# Designing a minibinder for a gamma carbonic anhydrase family protein

The starting design is an 87-residue helical minibinder that lays its first helix across a gamma carbonic anhydrase family protein from Euryarchaeota. Every structure and binding effect described here is a prediction, and nothing has been measured.

Target sequence: MKKPIIHESVFVSKNALIIGDVEIKANSSVWPFASIRGDTGKIRIGRYTNIQDNVSIHEKVSIGDFVSVGHNAVVHGCEIGNNVIIGIHATVMDNAKIGKNCIIGAKALITEGKEIPDNSLVLGVPGKIVKTLDEEWHKKIRENADIYYELSRKYIKGEYNESV

Starting binder: GKPDPNASPKAKAELNMVQIEREVIVEAAEERSATPEEAYEWASKHPGESLSDDVIREILKANGLTAKDAHDNMLGEGSYDRYLASQ

In silico complex, binder last:
């Protein structure tokens, strides 16, 4: 089994699990109890992307730059473009493709094989496109990723104590 | 409880993402509504944020509230006006 390749700038919580064929690019962060398991498919995670608490990533997955994957989300066998928010507790299923500059709402379900165009707000179970997002929202998505990047720098510097 | 003004940077980052989602949902509802009743109907049919969906629906339904009132009740007084000023 291949060992993960994680850029030295990436914050990885001591309570996260990263196994197998996983590559994580610069300035990303992996938060407590995230599980990223590249044992049956390769996982590629871009730059300035945050994988929040308790997120599960499994099977072949590609995640772009400036992506925020919210607490308890499931990202399974899919592709996610740049500058995306995956809402808290959302689920993205096998062979789904999420375009750039999207917001996937909390608890939304992106069903197998679903293709979400760029600039989409998706809500519900099953997920439905309810709005096209303009540049104002693209900037807000980017700002959220930037906030998590800055937070990760504080964690790397030891400004917060993780419990043992 | 009430928001802690001394909340950690991690807690503030998490609130920012929730705030973005709430604001975009309010904007989507406003684009589709001519009346509070129409806004409520639209919001009730879009349950993607189940945590806030019932709250938004109840606020609009119980009080005949505008998008401003729903926004201010959830995100704090003046939040809707600050939102509009940023358009």

The first helix runs from the target's Tyr160 and Trp31, past Ile85 and Trp137, to Lys131. From the second helix, binder residues Trp42 and His46 touch the target's Val130 and Leu123. Each variant carries one mutation and is compared with the template, the best design so far.

## P9V

Problem: Binder Pro9, early in the first helix, rests against the target's Tyr160. What does valine do here?

Solution: The mutation is predicted to be harmless, with no gain, so the template stays. The variant's placement is uncertain, leaving it open whether valine keeps the contact.

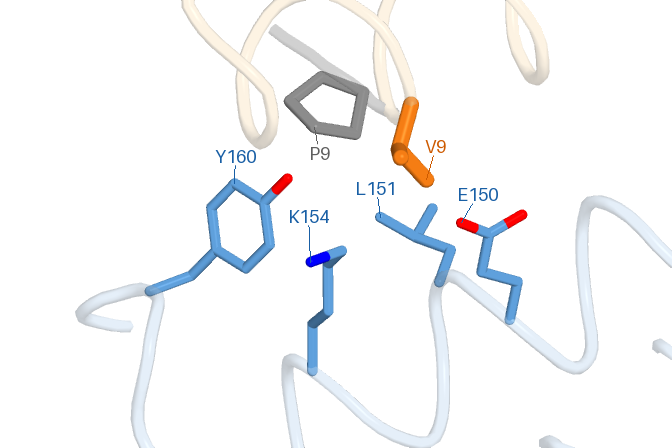
P9V near target Leu151, Lys154 and Tyr160, with the old side chain gray, the new one orange and target residues blue. Dashes in these pictures mark polar contacts in a single prediction; some don't hold up in repeat predictions, and the text doesn't count them.

## P47L

Problem: Pro47, in the binder's second helix, only grazes the target's Gly124. How does leucine compare?

Solution: P47L is predicted to be helpful and enters the template. Leu47 has no lasting contact with the target, so the interface offers no explanation. Leucine may suit the helix better, since it restores the backbone hydrogen-bond donor that proline lacks.

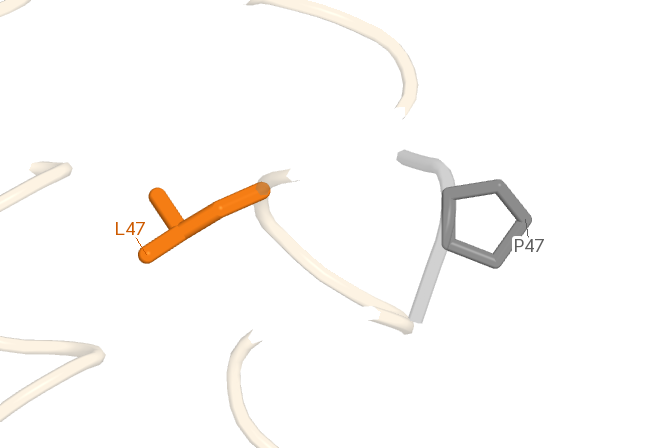
P47L, with the old binder overlaid on the new pose and no target residue near enough to draw.

## I25Y

Problem: Ile25, on the binder's first helix, leans on the target's Leu123. What happens with tyrosine?

Solution: Tyrosine is predicted to be very harmful and is discarded. No reliable pose emerges. A long ring with a polar tip may fit poorly where two aliphatic side chains meet.

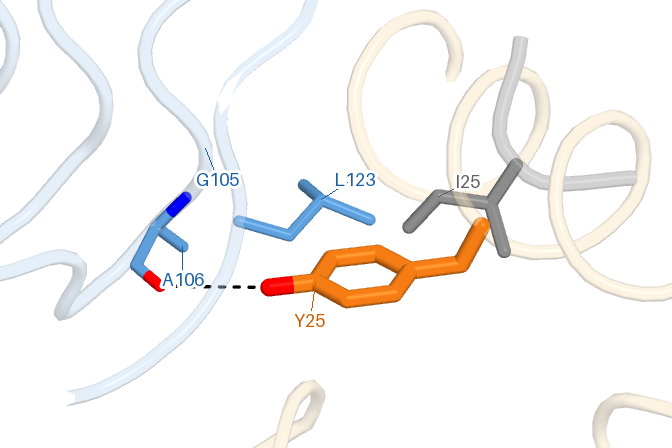
I25Y beside target Gly105, Ala106 and Leu123.

## I20L

Problem: Midway along the first helix, binder Ile20 touches the target's Ile85, Trp137, Lys140 and Asn144. Does its isomer leucine behave differently?

Solution: This swap is predicted to be harmless, and the template keeps isoleucine. Leu20 loses Asn144 but holds the other contacts, suggesting that a hydrophobic side chain of this size serves with either branching pattern.

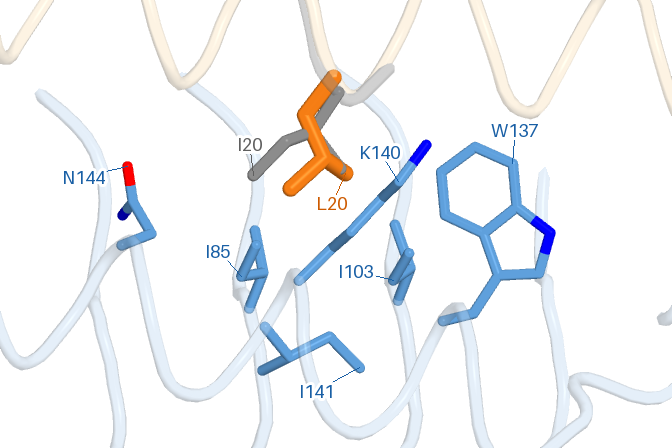
I20L among target Ile85, Trp137, Lys140 and Asn144.

## E21P

Problem: Binder Glu21 lies against the target's Gly105 and Ala106 and hydrogen bonds to the Ala106 backbone. What is the effect of proline?

Solution: The variant is dropped, as proline is predicted to be very harmful. Its pose is unresolved. Proline cannot make glutamate's side-chain hydrogen bond and probably also distorts the middle of the first helix.

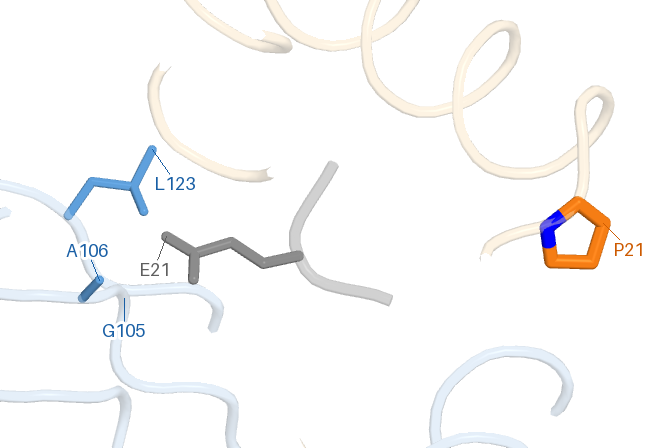
E21P overlaid on the earlier pose, near target Gly105, Ala106 and Leu123.

## V24W

Problem: Val24 of the binder's first helix sits among the target's Ile103, Leu121, Lys131 and Trp137. How does tryptophan fare?

Solution: V24W is predicted to be highly harmful, so valine stays. The variant finds no dependable placement. The likely reason is that this largely hydrophobic pocket lacks room for a much longer side chain.

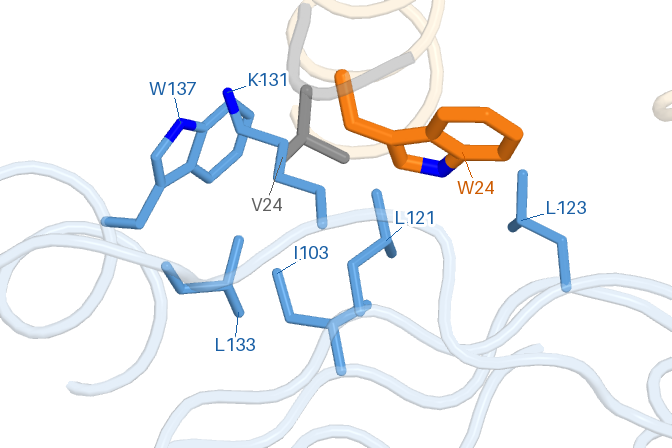
V24W among target Ile103, Leu121, Lys131 and Trp137.

## R22M

Problem: Binder Arg22 is on the first helix but has no regular contact with the target. What does methionine change?

Solution: Methionine is predicted to be helpful, and the template now carries P47L and R22M. Met22 does not engage the target either, but the backbone of binder Glu49 gains a hydrogen bond to the target's Lys107. The benefit may be indirect, through how the binder's helices settle together.

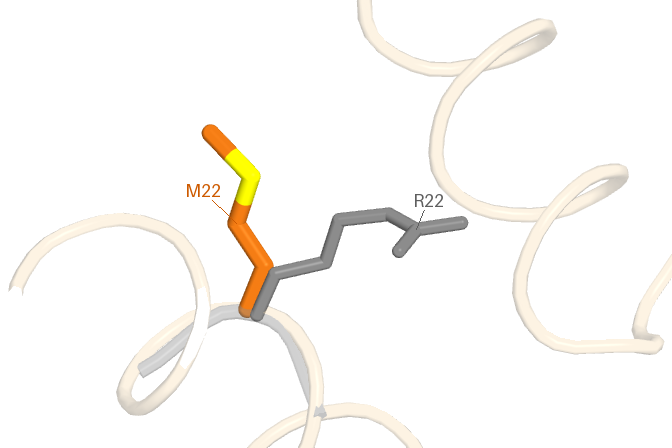
R22M, with no target residue within drawing range.

## R82E

Problem: Arg82, in the binder's fifth helix, makes no sustained target contact. What follows when glutamate reverses its charge?

Solution: The reversal is predicted to be harmless and leaves the template unchanged. Glu82 also stays clear of the target, which probably explains why its charge matters little.

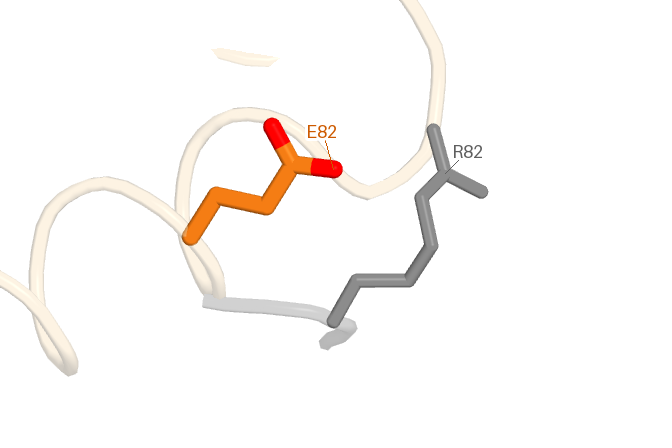
R82E, with the old binder overlaid on the new pose and no target residue close enough to show.

## A28K

Problem: Late in the first helix, binder Ala28 sits against the target's Lys131. What does lysine do in its place?

Solution: Lysine is predicted to be very harmful and is not kept. With no trustworthy pose, the cause is inferred: a long side chain may crowd a close approach to the target, and a positive charge beside Lys131 could add to the cost.

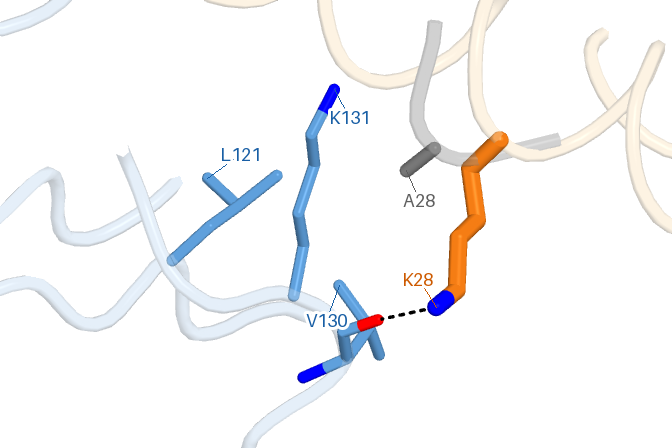
A28K near target Leu121, Val130 and Lys131.

## E27H

Problem: Binder Glu27 packs against the target's Lys131 and Trp137, with a salt bridge to the first and a hydrogen bond to the second. It also lies near the target's acidic Asp134 and Glu136. How does histidine compare?

Solution: The template stays, because E27H is predicted to be severely harmful. The new contacts cannot be read reliably. Histidine lacks the negative charge for the salt bridge, a loss that seems to outweigh any relief from nearby acids.

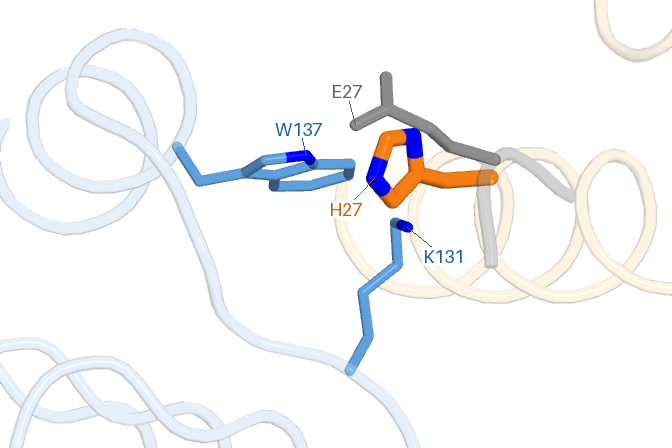
E27H beside target Lys131 and Trp137.

## E27M

Problem: What if the same binder Glu27, paired with the target's Lys131 and Trp137, becomes methionine?

Solution: This too is predicted to be very harmful and is set aside. The pose is again uncertain. Methionine has roughly glutamate's reach without its carboxylate, so both variants point to the polar bonds as what counts.

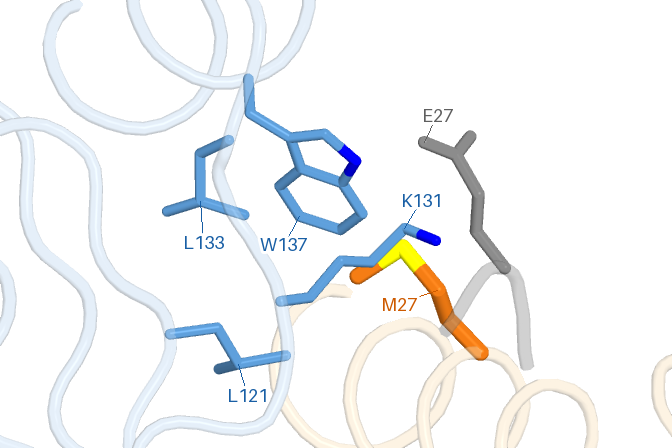
E27M near target Leu121, Lys131, Leu133 and Trp137.

## A28Q

Problem: Binder Ala28 touches the target's Lys131. What does uncharged glutamine do there?

Solution: Glutamine is predicted to be strongly harmful, and alanine remains. Gln28 meets the target's Leu123 and Val130 instead of Lys131. Farther along the helix, binder Met17 loses the target's Asn144, and binder Ile20 loses Trp137 and Lys140. Added bulk appears to shift the helix even without a charge.

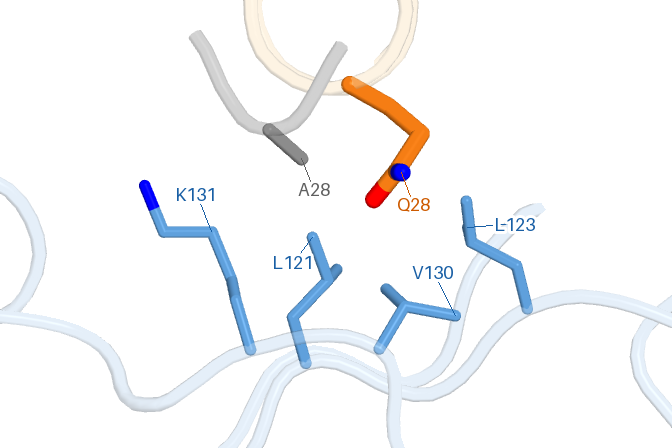
A28Q among target Leu121, Leu123, Val130 and Lys131.

## E49L

Problem: Glu49, in the binder's second helix, hydrogen bonds through its backbone to the target's Lys107. What happens with leucine?

Solution: With no real change either way, E49L is predicted to be harmless and is not adopted. Leu49 makes the same bond, as is reasonable for a contact that uses no side-chain atoms from this position.

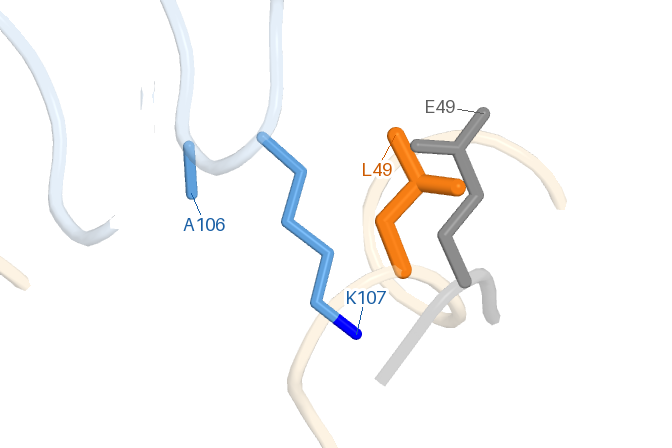
E49L near target Ala106 and Lys107.

## E21D

Problem: Binder Glu21 packs against the target's Gly105 and Ala106 while bonding to the Ala106 backbone. How does aspartate, one carbon shorter, perform?

Solution: Shortening the side chain is predicted to be harmful, though less so than proline, and glutamate stays. Asp21 keeps the hydrogen bond but loses the packing, and binder Val24 loses the target's Ile103 and Lys131. Glutamate's length probably lets the bond form with the helix well seated.

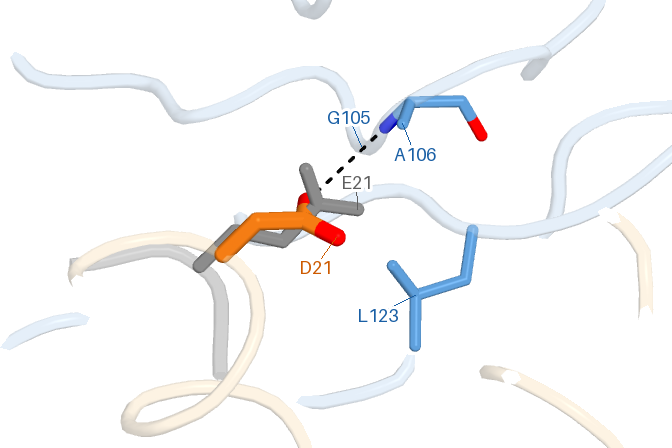
E21D beside target Gly105, Ala106 and Leu123.

## V24K

Problem: The target's Ile103, Leu121, Lys131 and Trp137 surround binder Val24. What is the result with lysine?

Solution: Like tryptophan, lysine is predicted to be very harmful and is rejected. No convincing pose is found. Both replacements outreach valine, and lysine would also bring a positive charge into an oily pocket beside Lys131.

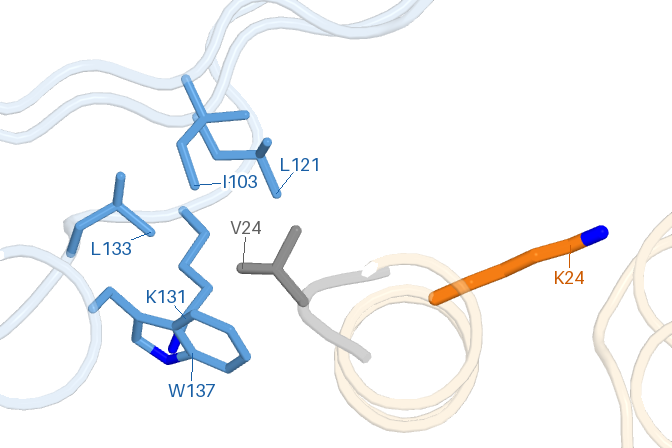
V24K overlaid on the earlier pose, among target Ile103, Leu121, Lys131 and Trp137.

## A28R

Problem: What does arginine do at binder Ala28, next to the target's Lys131?

Solution: A28R is predicted to be highly harmful, so the template is unchanged. The variant's placement is unclear. Lysine, glutamine and arginine differ in charge but are all long and polar, which suggests this spot has little room for such side chains.

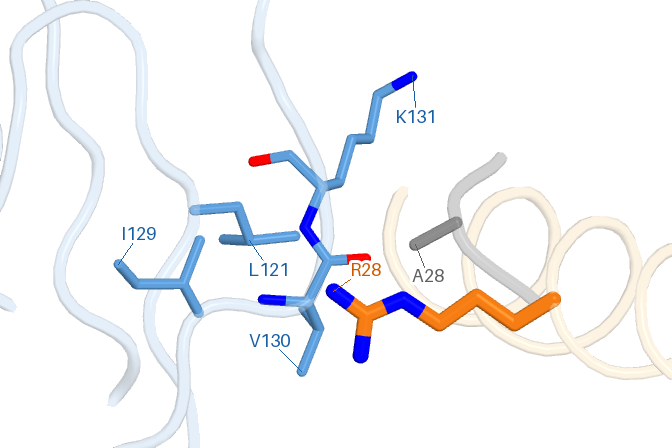
A28R overlaid on the earlier pose, near target Leu121, Val130 and Lys131.

## D54P

Problem: Asp54, at the start of the binder's third helix, has no persistent target contact. What does proline do here?

Solution: Proline is predicted to be very helpful and joins the template. Pro54 itself stays off the target, but binder Ser52 gains a hydrogen bond to the target's Lys107, and binder Asp53 now packs against and hydrogen bonds to the target's His89. Proline often suits a helix's first turn and may hold the preceding loop in a useful shape.

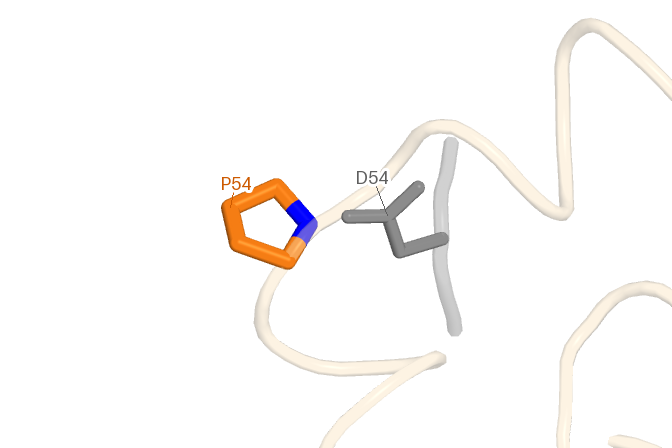
D54P, with the old binder overlaid on the new pose and no target residue near enough to appear.

## The resulting design

The best design combines P47L, R22M and D54P. It is predicted to be a large improvement on the start, with a confidently modelled interface.

Final binder: GKPDPNASPKAKAELNMVQIEMEVIVEAAEERSATPEEAYEWASKHLGESLSDPVIREILKANGLTAKDAHDNMLGEGSYDRYLASQ

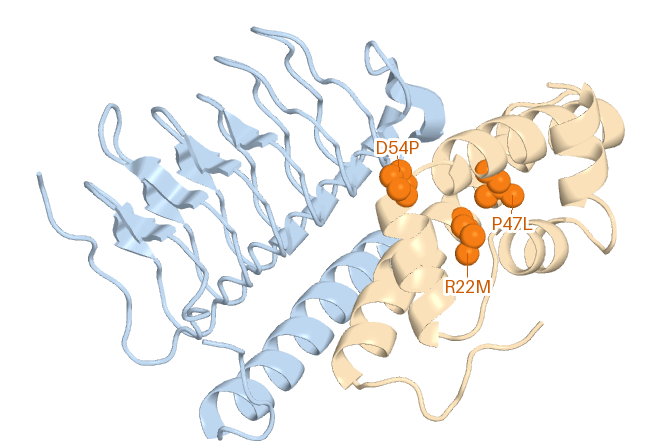
The final complex, with the target pale blue, the binder pale orange and the changed side chains as orange spheres.

## What this target wants from a binder

The predictions favor a closely seated first helix. They favor isoleucine or leucine at binder position 20, against the target's Ile85 and Trp137, and compact hydrophobic residues at 24 and 25, against the patch formed by target Ile103, Leu121 and Leu123. Binder Glu21 supplies the reach to the target's Ala106 backbone, Glu27 supplies a carboxylate for target Lys131 and Trp137, and Ala28 allows a close approach.

The changes they disfavor are long side chains at binder positions 24 and 28, tyrosine at 25, loss of the acid at 27, and proline or aspartate at 21. Position 82, and the side chain at 49, appear more forgiving.

Every predicted gain comes from a residue with no steady target contact of its own. The predictions therefore favor preserving the first helix's binding face while adjusting the structure that supports it. In the final model, that includes a second contact area, where binder Ser52, Asp53, Val55 and Ile56 meet the target's Lys107, His89, His71 and Ile88.